Substitutions in a minibinder against a Trichlorobacter RNP-1 like RNA-binding protein

The target is an RNP-1 like RNA-binding protein from Trichlorobacter, possibly one domain of it: MAKELYVGHLPYEATADDLRRMFSVAGTVTSVHIITDPATGKSKGCGYVRMADEAQLHEAIECLDGALMENRVITVSIANPQKAQTKPLTRGAGNTQPGSRRARARQKQ

The starting binder is: GDDEDAYFRRQAEELLREIRRRARAADFSEEEIRDFLRRLRRILEDAGPGDEWLLDVLRHVADRELARAKRRLARAAQ

Backbone model:
């Protein structure tokens, strides 16, 4: 089960403490990580927040997504650890819809 | 400085008063209002000048909570 949120569009000056205070409105924050560029150590404008349980994750999304922080509208969503990667679903979608193919040609002997 | 701190604190208190007024007008219970405001005050205890963004965030949260709770109360009354 997911317990982590992805937070995007943060001001580059946003700190882990800023996120902790902000997300405390939705419950108990168990961890916060600002994503940084390893070469420079500077923020990439996004981070991850963990909450104590799944209900608090949904509460955070419901009440914080779209909030204005220093001229930036932040985004809050579930950070899917498996994320959608386990699915290569776009590949056959376009060509497997010939709808008439099976009925087509030969409904006759 | 002290002037900036006083201004921030005044803005924070105005926000909390606005939220209380809106929640009372929406027939929230005094207990619900008190619990919500206590949470916001706790967050604001460590805030100061430079954290004006936090006031905007908390207003956004209050808007969402009031709308959601009002809808819940309306359904429960059926």

All structures and outcomes here are computed rather than measured, with each effect judged by comparing predicted interfaces.

Q: What does Asp51→Ser, in a binder loop, do to the starting design?

A: The mutant underperforms in silico and is dropped. Asp51 forms a salt bridge with target Arg21, whereas serine finds no lasting partner. The bridge apparently outweighs any repulsion from nearby target Asp18.

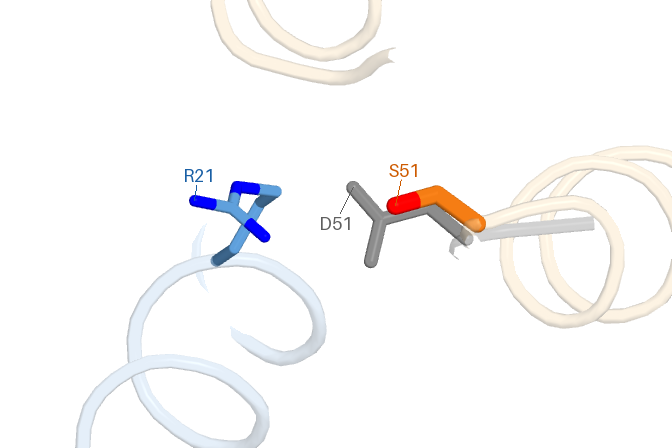
Asp51→Ser beside target Arg21, with the old side chain gray, the new one orange and target residues blue. Dashes in these pictures mark polar contacts in a single prediction; the text goes by what most predictions agree on, which may be fewer bonds.

Q: How does Leu40→Phe in binder helix 2 fare?

A: It scores about the same, so leucine stays. Leu40 only grazes target Val25; the larger ring rests against it, without evident benefit.

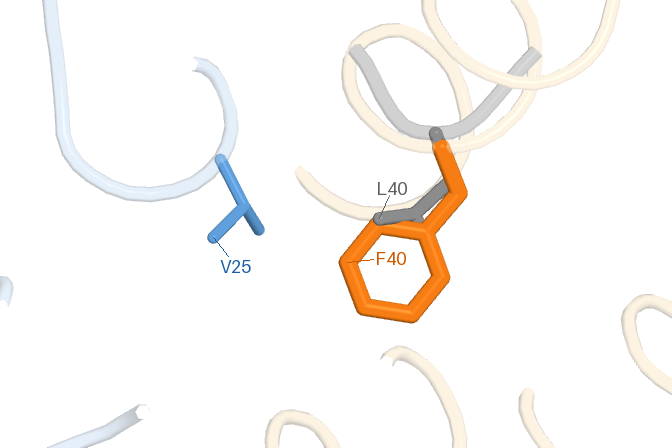
Leu40→Phe beside target Val25.

Q: What follows from Arg64→Asp in binder helix 3?

A: The modelled interaction gets far weaker, and arginine stays. Arg64 hydrogen-bonds to the target backbone at Glu62 and Asp65 and lies against Cys63. Aspartate hardly reaches this patch, and binder His60 loses its contacts with target Leu64, Asp65 and Gly66. A short acid probably suits neither the backbone oxygens nor the acidic side chains here.

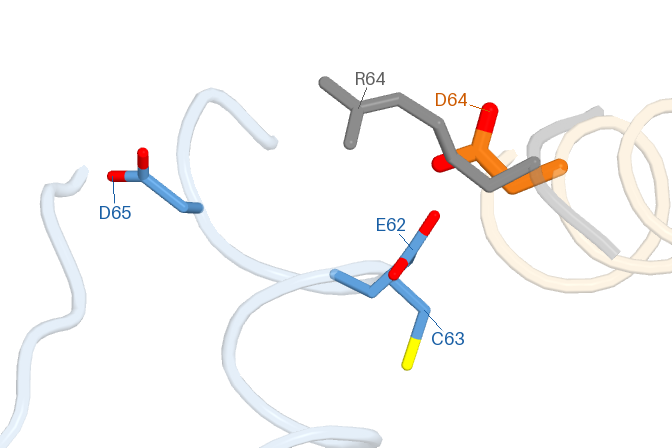
Arg64→Asp with target Glu62, Cys63 and Asp65.

Q: What happens when Leu54→Pro and Val57→Phe enter helix 3 together?

A: The mutant is far inferior by the score and is discarded. Originally, Leu54 brushes target Arg21 and Val57 sits against target Met22 and Ala67; now the binder cannot be placed reliably. Proline may disrupt the helix and phenylalanine may crowd the interface, but their effects cannot be separated.

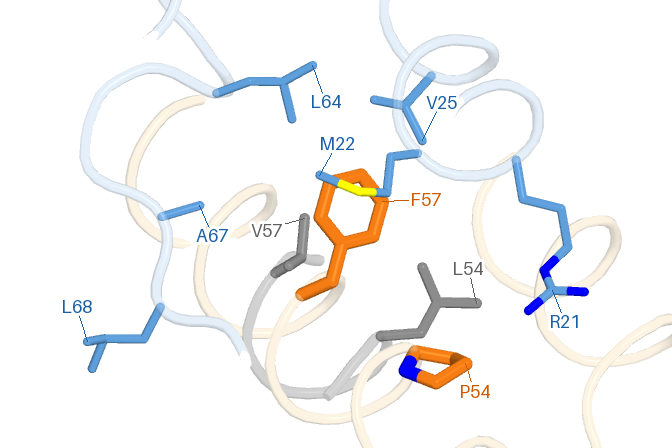
Leu54→Pro and Val57→Phe with target residues including Arg21, Met22 and Ala67.

Q: How does Arg64→Lys compare with the running best?

A: Predicted affinity is about level, and arginine is retained. Lysine keeps the contact with target Cys63 but loses the backbone hydrogen bonds. A long, positive side chain may therefore matter more than those particular bonds.

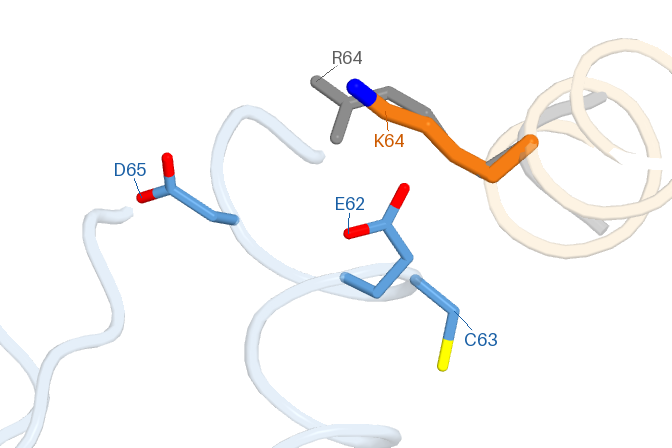
Arg64→Lys with target Glu62, Cys63 and Asp65, the old binder laid onto the new pose.

Q: What is the effect of Val61→Thr in helix 3?

A: It is computed to be neutral and is not adopted. Valine touches target Val25, Cys63 and Leu64. The similarly sized threonine gives up Leu64 but hydrogen-bonds to the Cys63 backbone, perhaps an even trade.

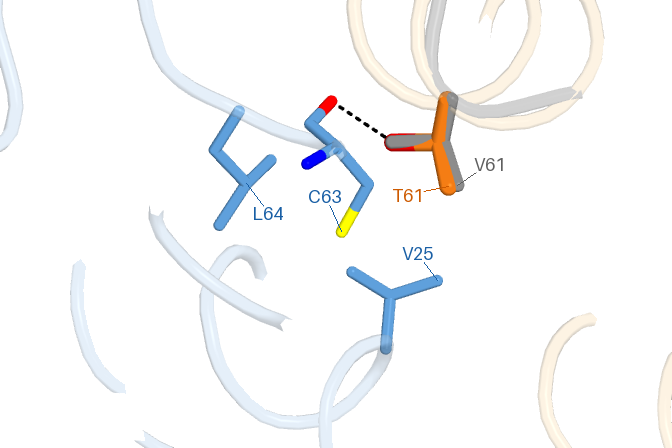
Val61→Thr with target Val25, Cys63 and Leu64.

Q: And Val61→Ala at the same position?

A: This mutant outperforms the start in silico and becomes the running best. Alanine still meets target Val25 and Cys63, though not Leu64. Elsewhere, binder Phe36 reaches target Val25, binder Leu54 reaches target Met22, and binder Arg64 gains a salt bridge with target Glu62. The smaller side chain plausibly lets the helices settle closer than valine or threonine allows.

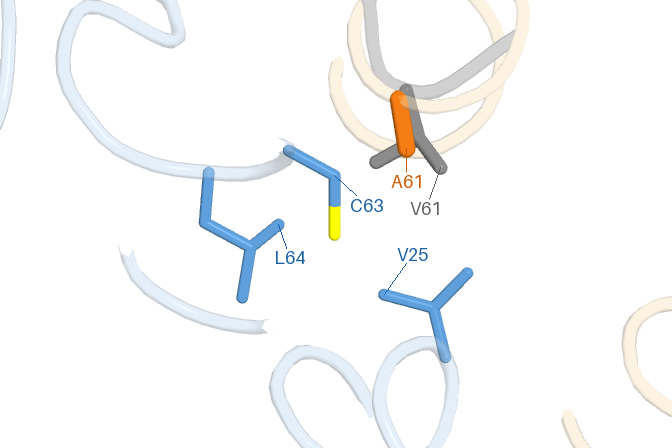
Val61→Ala with target Val25, Cys63 and Leu64.

Q: With Ala61 in place, what do Asp51→Thr and Arg64→Ala do?

A: Predicted affinity is lower, so neither is kept. Threonine loses the salt bridge to target Arg21. Alanine forfeits the bridge to target Glu62 and the backbone hydrogen bonds, and only skims target Glu62 and Cys63. Either substitution could account for the decline.

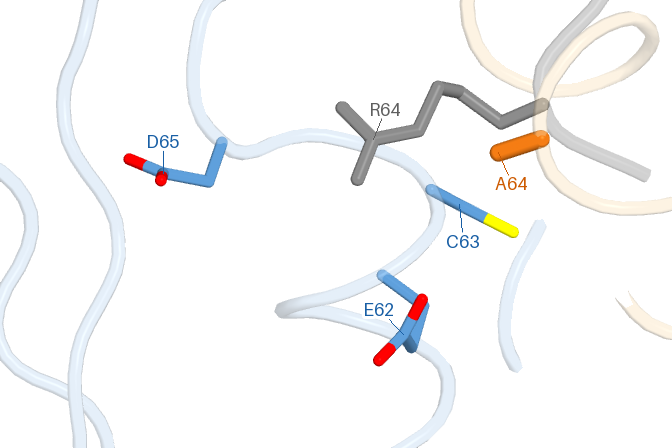
Arg64→Ala with target Glu62, Cys63 and Asp65.

Q: What comes of pairing Val57→Phe with Arg64→His?

A: The pair is computed to be strongly unfavorable and is set aside. Phe57 keeps target Met22 and adds Leu64, while His64 retains only the hydrogen bond to the backbone of target Glu62. Binder Leu54, Leu58 and His60 lose target Met22, Val25 and Leu64, respectively. The bulky phenylalanine may prop the surfaces apart, though the shorter, largely uncharged histidine could also be responsible.

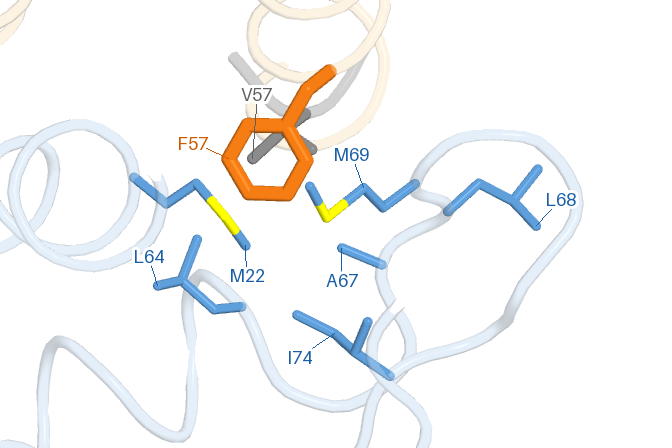
Val57→Phe with target residues including Met22, Leu64 and Ala67.

Q: How does Arg68→Lys in helix 3 perform?

A: The score hardly moves, and arginine stays. Lysine preserves the salt bridge with target Glu59 while losing contact with target Glu62, suggesting that either positive residue serves.

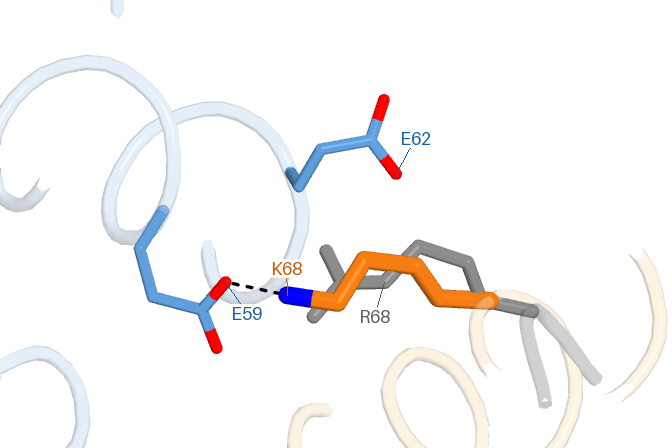
Arg68→Lys with target Glu59 and Glu62.

Q: What if His60→Ile, also in helix 3, accompanies Arg68→Lys?

A: The modelled interaction gets weaker, and both are dropped. His60 lies across target Leu64, Gly66 and Ala67 and hydrogen-bonds to the Asp65 backbone; isoleucine merely brushes target Cys63 and Leu68. Among other shifts, Lys68 bridges to target Glu59 and Glu62, while binder Arg64 loses its bonds to Glu62. Since Arg68→Lys alone is neutral, losing the flat, polar histidine is the likelier cause.

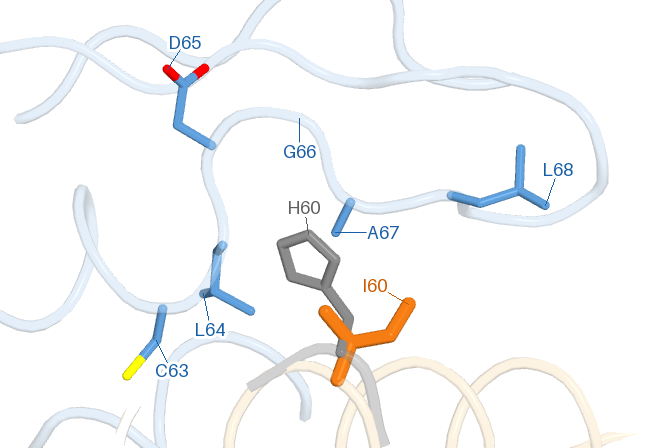
His60→Ile with the target stretch from Cys63 to Leu68.

Q: What do Glu31→Arg in helix 2 and Glu65→Ile in helix 3 do together?

A: The mutant is superior by the score, and both substitutions join the running best. Position 31 has no stable target contact before or after. Glu65 sits near the like-charged target Glu59, whereas isoleucine rests on target Cys63; binder Val57 also gains target Met69. Exchanging repulsion for nonpolar packing is a plausible explanation, although neither substitution is tested alone.

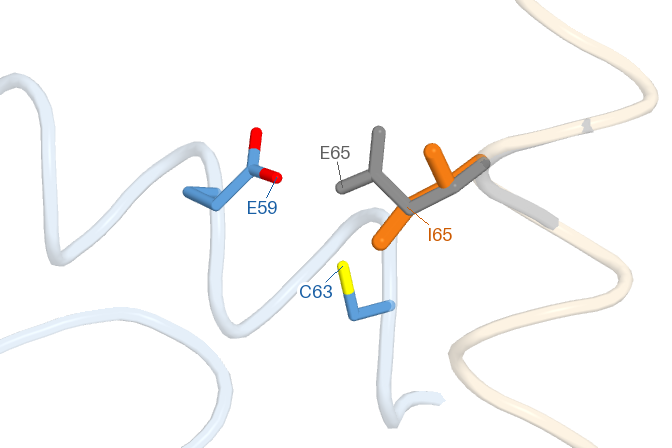
Glu65→Ile with target Glu59 and Cys63.

Q: How does this design respond to Ile43→Val in helix 2 plus Gly50→Glu in a loop?

A: It underperforms in silico, leaving the running best unchanged. Ile43 spans target Arg21, Ser24 and Val25; the shorter valine loses Val25, as does binder Ala61. Position 50 has no steady partner either way. Reduced packing or the loss of a flexible loop glycine could be at work.

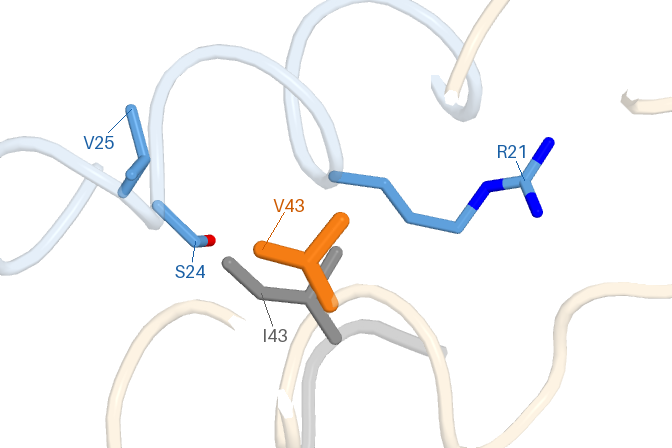
Ile43→Val with target Arg21, Ser24 and Val25.

Q: What results from Glu13→Pro in helix 1 with Arg64→Lys?

A: Predicted affinity is lower, and the pair is rejected. Lys64 still touches target Glu62 and Cys63 but lacks arginine's salt bridge and hydrogen bond, and binder Val57 loses target Ala67 and Met69. Position 13 stays off the interface, yet proline may distort its helix. Lysine's earlier neutrality points toward proline, but comes from a different background.

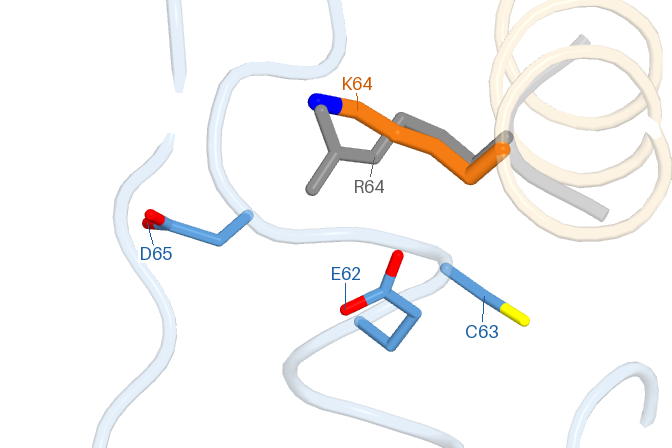
Arg64→Lys with target Glu62, Cys63 and Asp65.

Q: What about Ile43→Val with Leu58→Ile in helix 3?

A: The modelled interaction is essentially unchanged, and neither is adopted. Val43 keeps target Arg21, Ser24 and Val25 this time, while Ile58 largely withdraws from Val25. Binder Arg39 and Leu40 gain packing as Phe36, Leu54 and Val57 lose some, possibly cancelling out. Valine thus seems tolerable at 43, casting suspicion on the earlier Gly50→Glu.

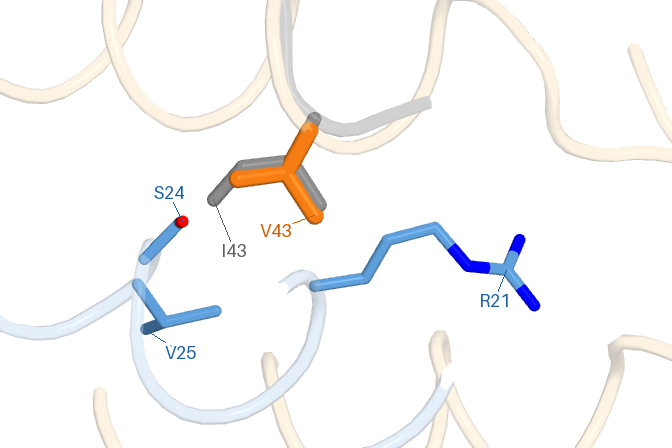
Ile43→Val beside target Arg21, Ser24 and Val25.

Q: What does Asp3→Glu in helix 1 do?

A: It ties in silico with the running best, which stands. The charge is conserved, and neither residue makes a lasting contact with the target.

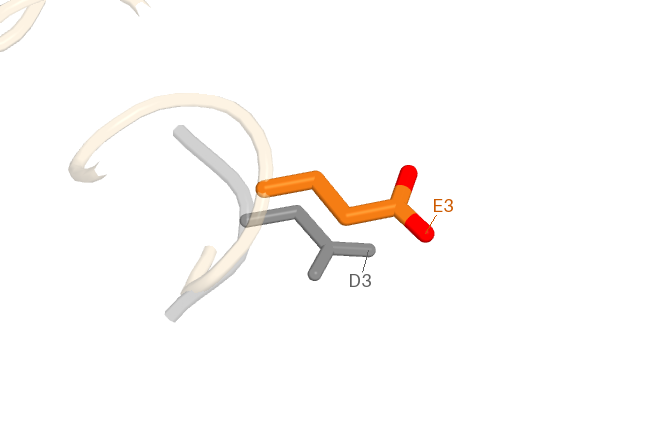
Asp3→Glu, with no target residue close enough to be drawn.

The best design overall carries Glu31→Arg, Val61→Ala and Glu65→Ile, is far superior to the start by the score, and has a confidently predicted interface: GDDEDAYFRRQAEELLREIRRRARAADFSEREIRDFLRRLRRILEDAGPGDEWLLDVLRHAADRILARAKRRLARAAQ

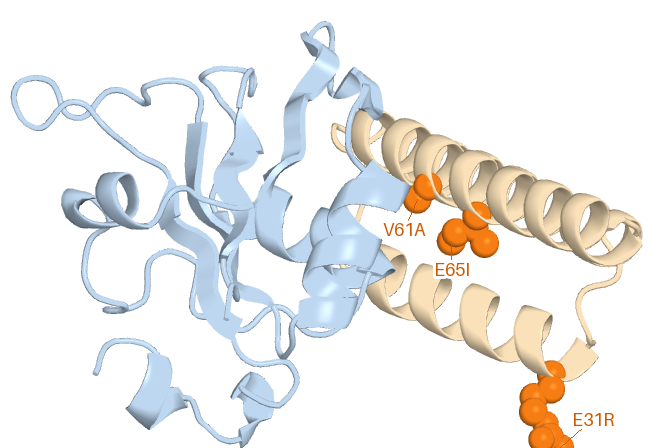
The final complex, with the target pale blue, the binder pale orange and the side chains that differ from the start as orange spheres.

The predictions favor a binder that covers target Met22, Val25, Cys63, Ala67 and Met69 with closely fitting nonpolar side chains. Binder Phe36, Ile43, Trp53, Leu54, Val57 and Leu58 supply much of this surface, with a small alanine at 61 and, probably, a hydrophobic residue rather than an acid at 65.

Around that patch, they favor aspartate at binder position 51 facing target Arg21, histidine at 60 along the target backbone at Asp65, and long, positive side chains at 64 and 68 facing target Glu62 and Glu59. They argue against an acid at 64 and against losing the salt bridge at 51. On the less certain evidence of paired substitutions, they also disfavor shorter residues at 64, a bulky ring at 57, isoleucine at 60, glutamate at 50 and proline within the helices.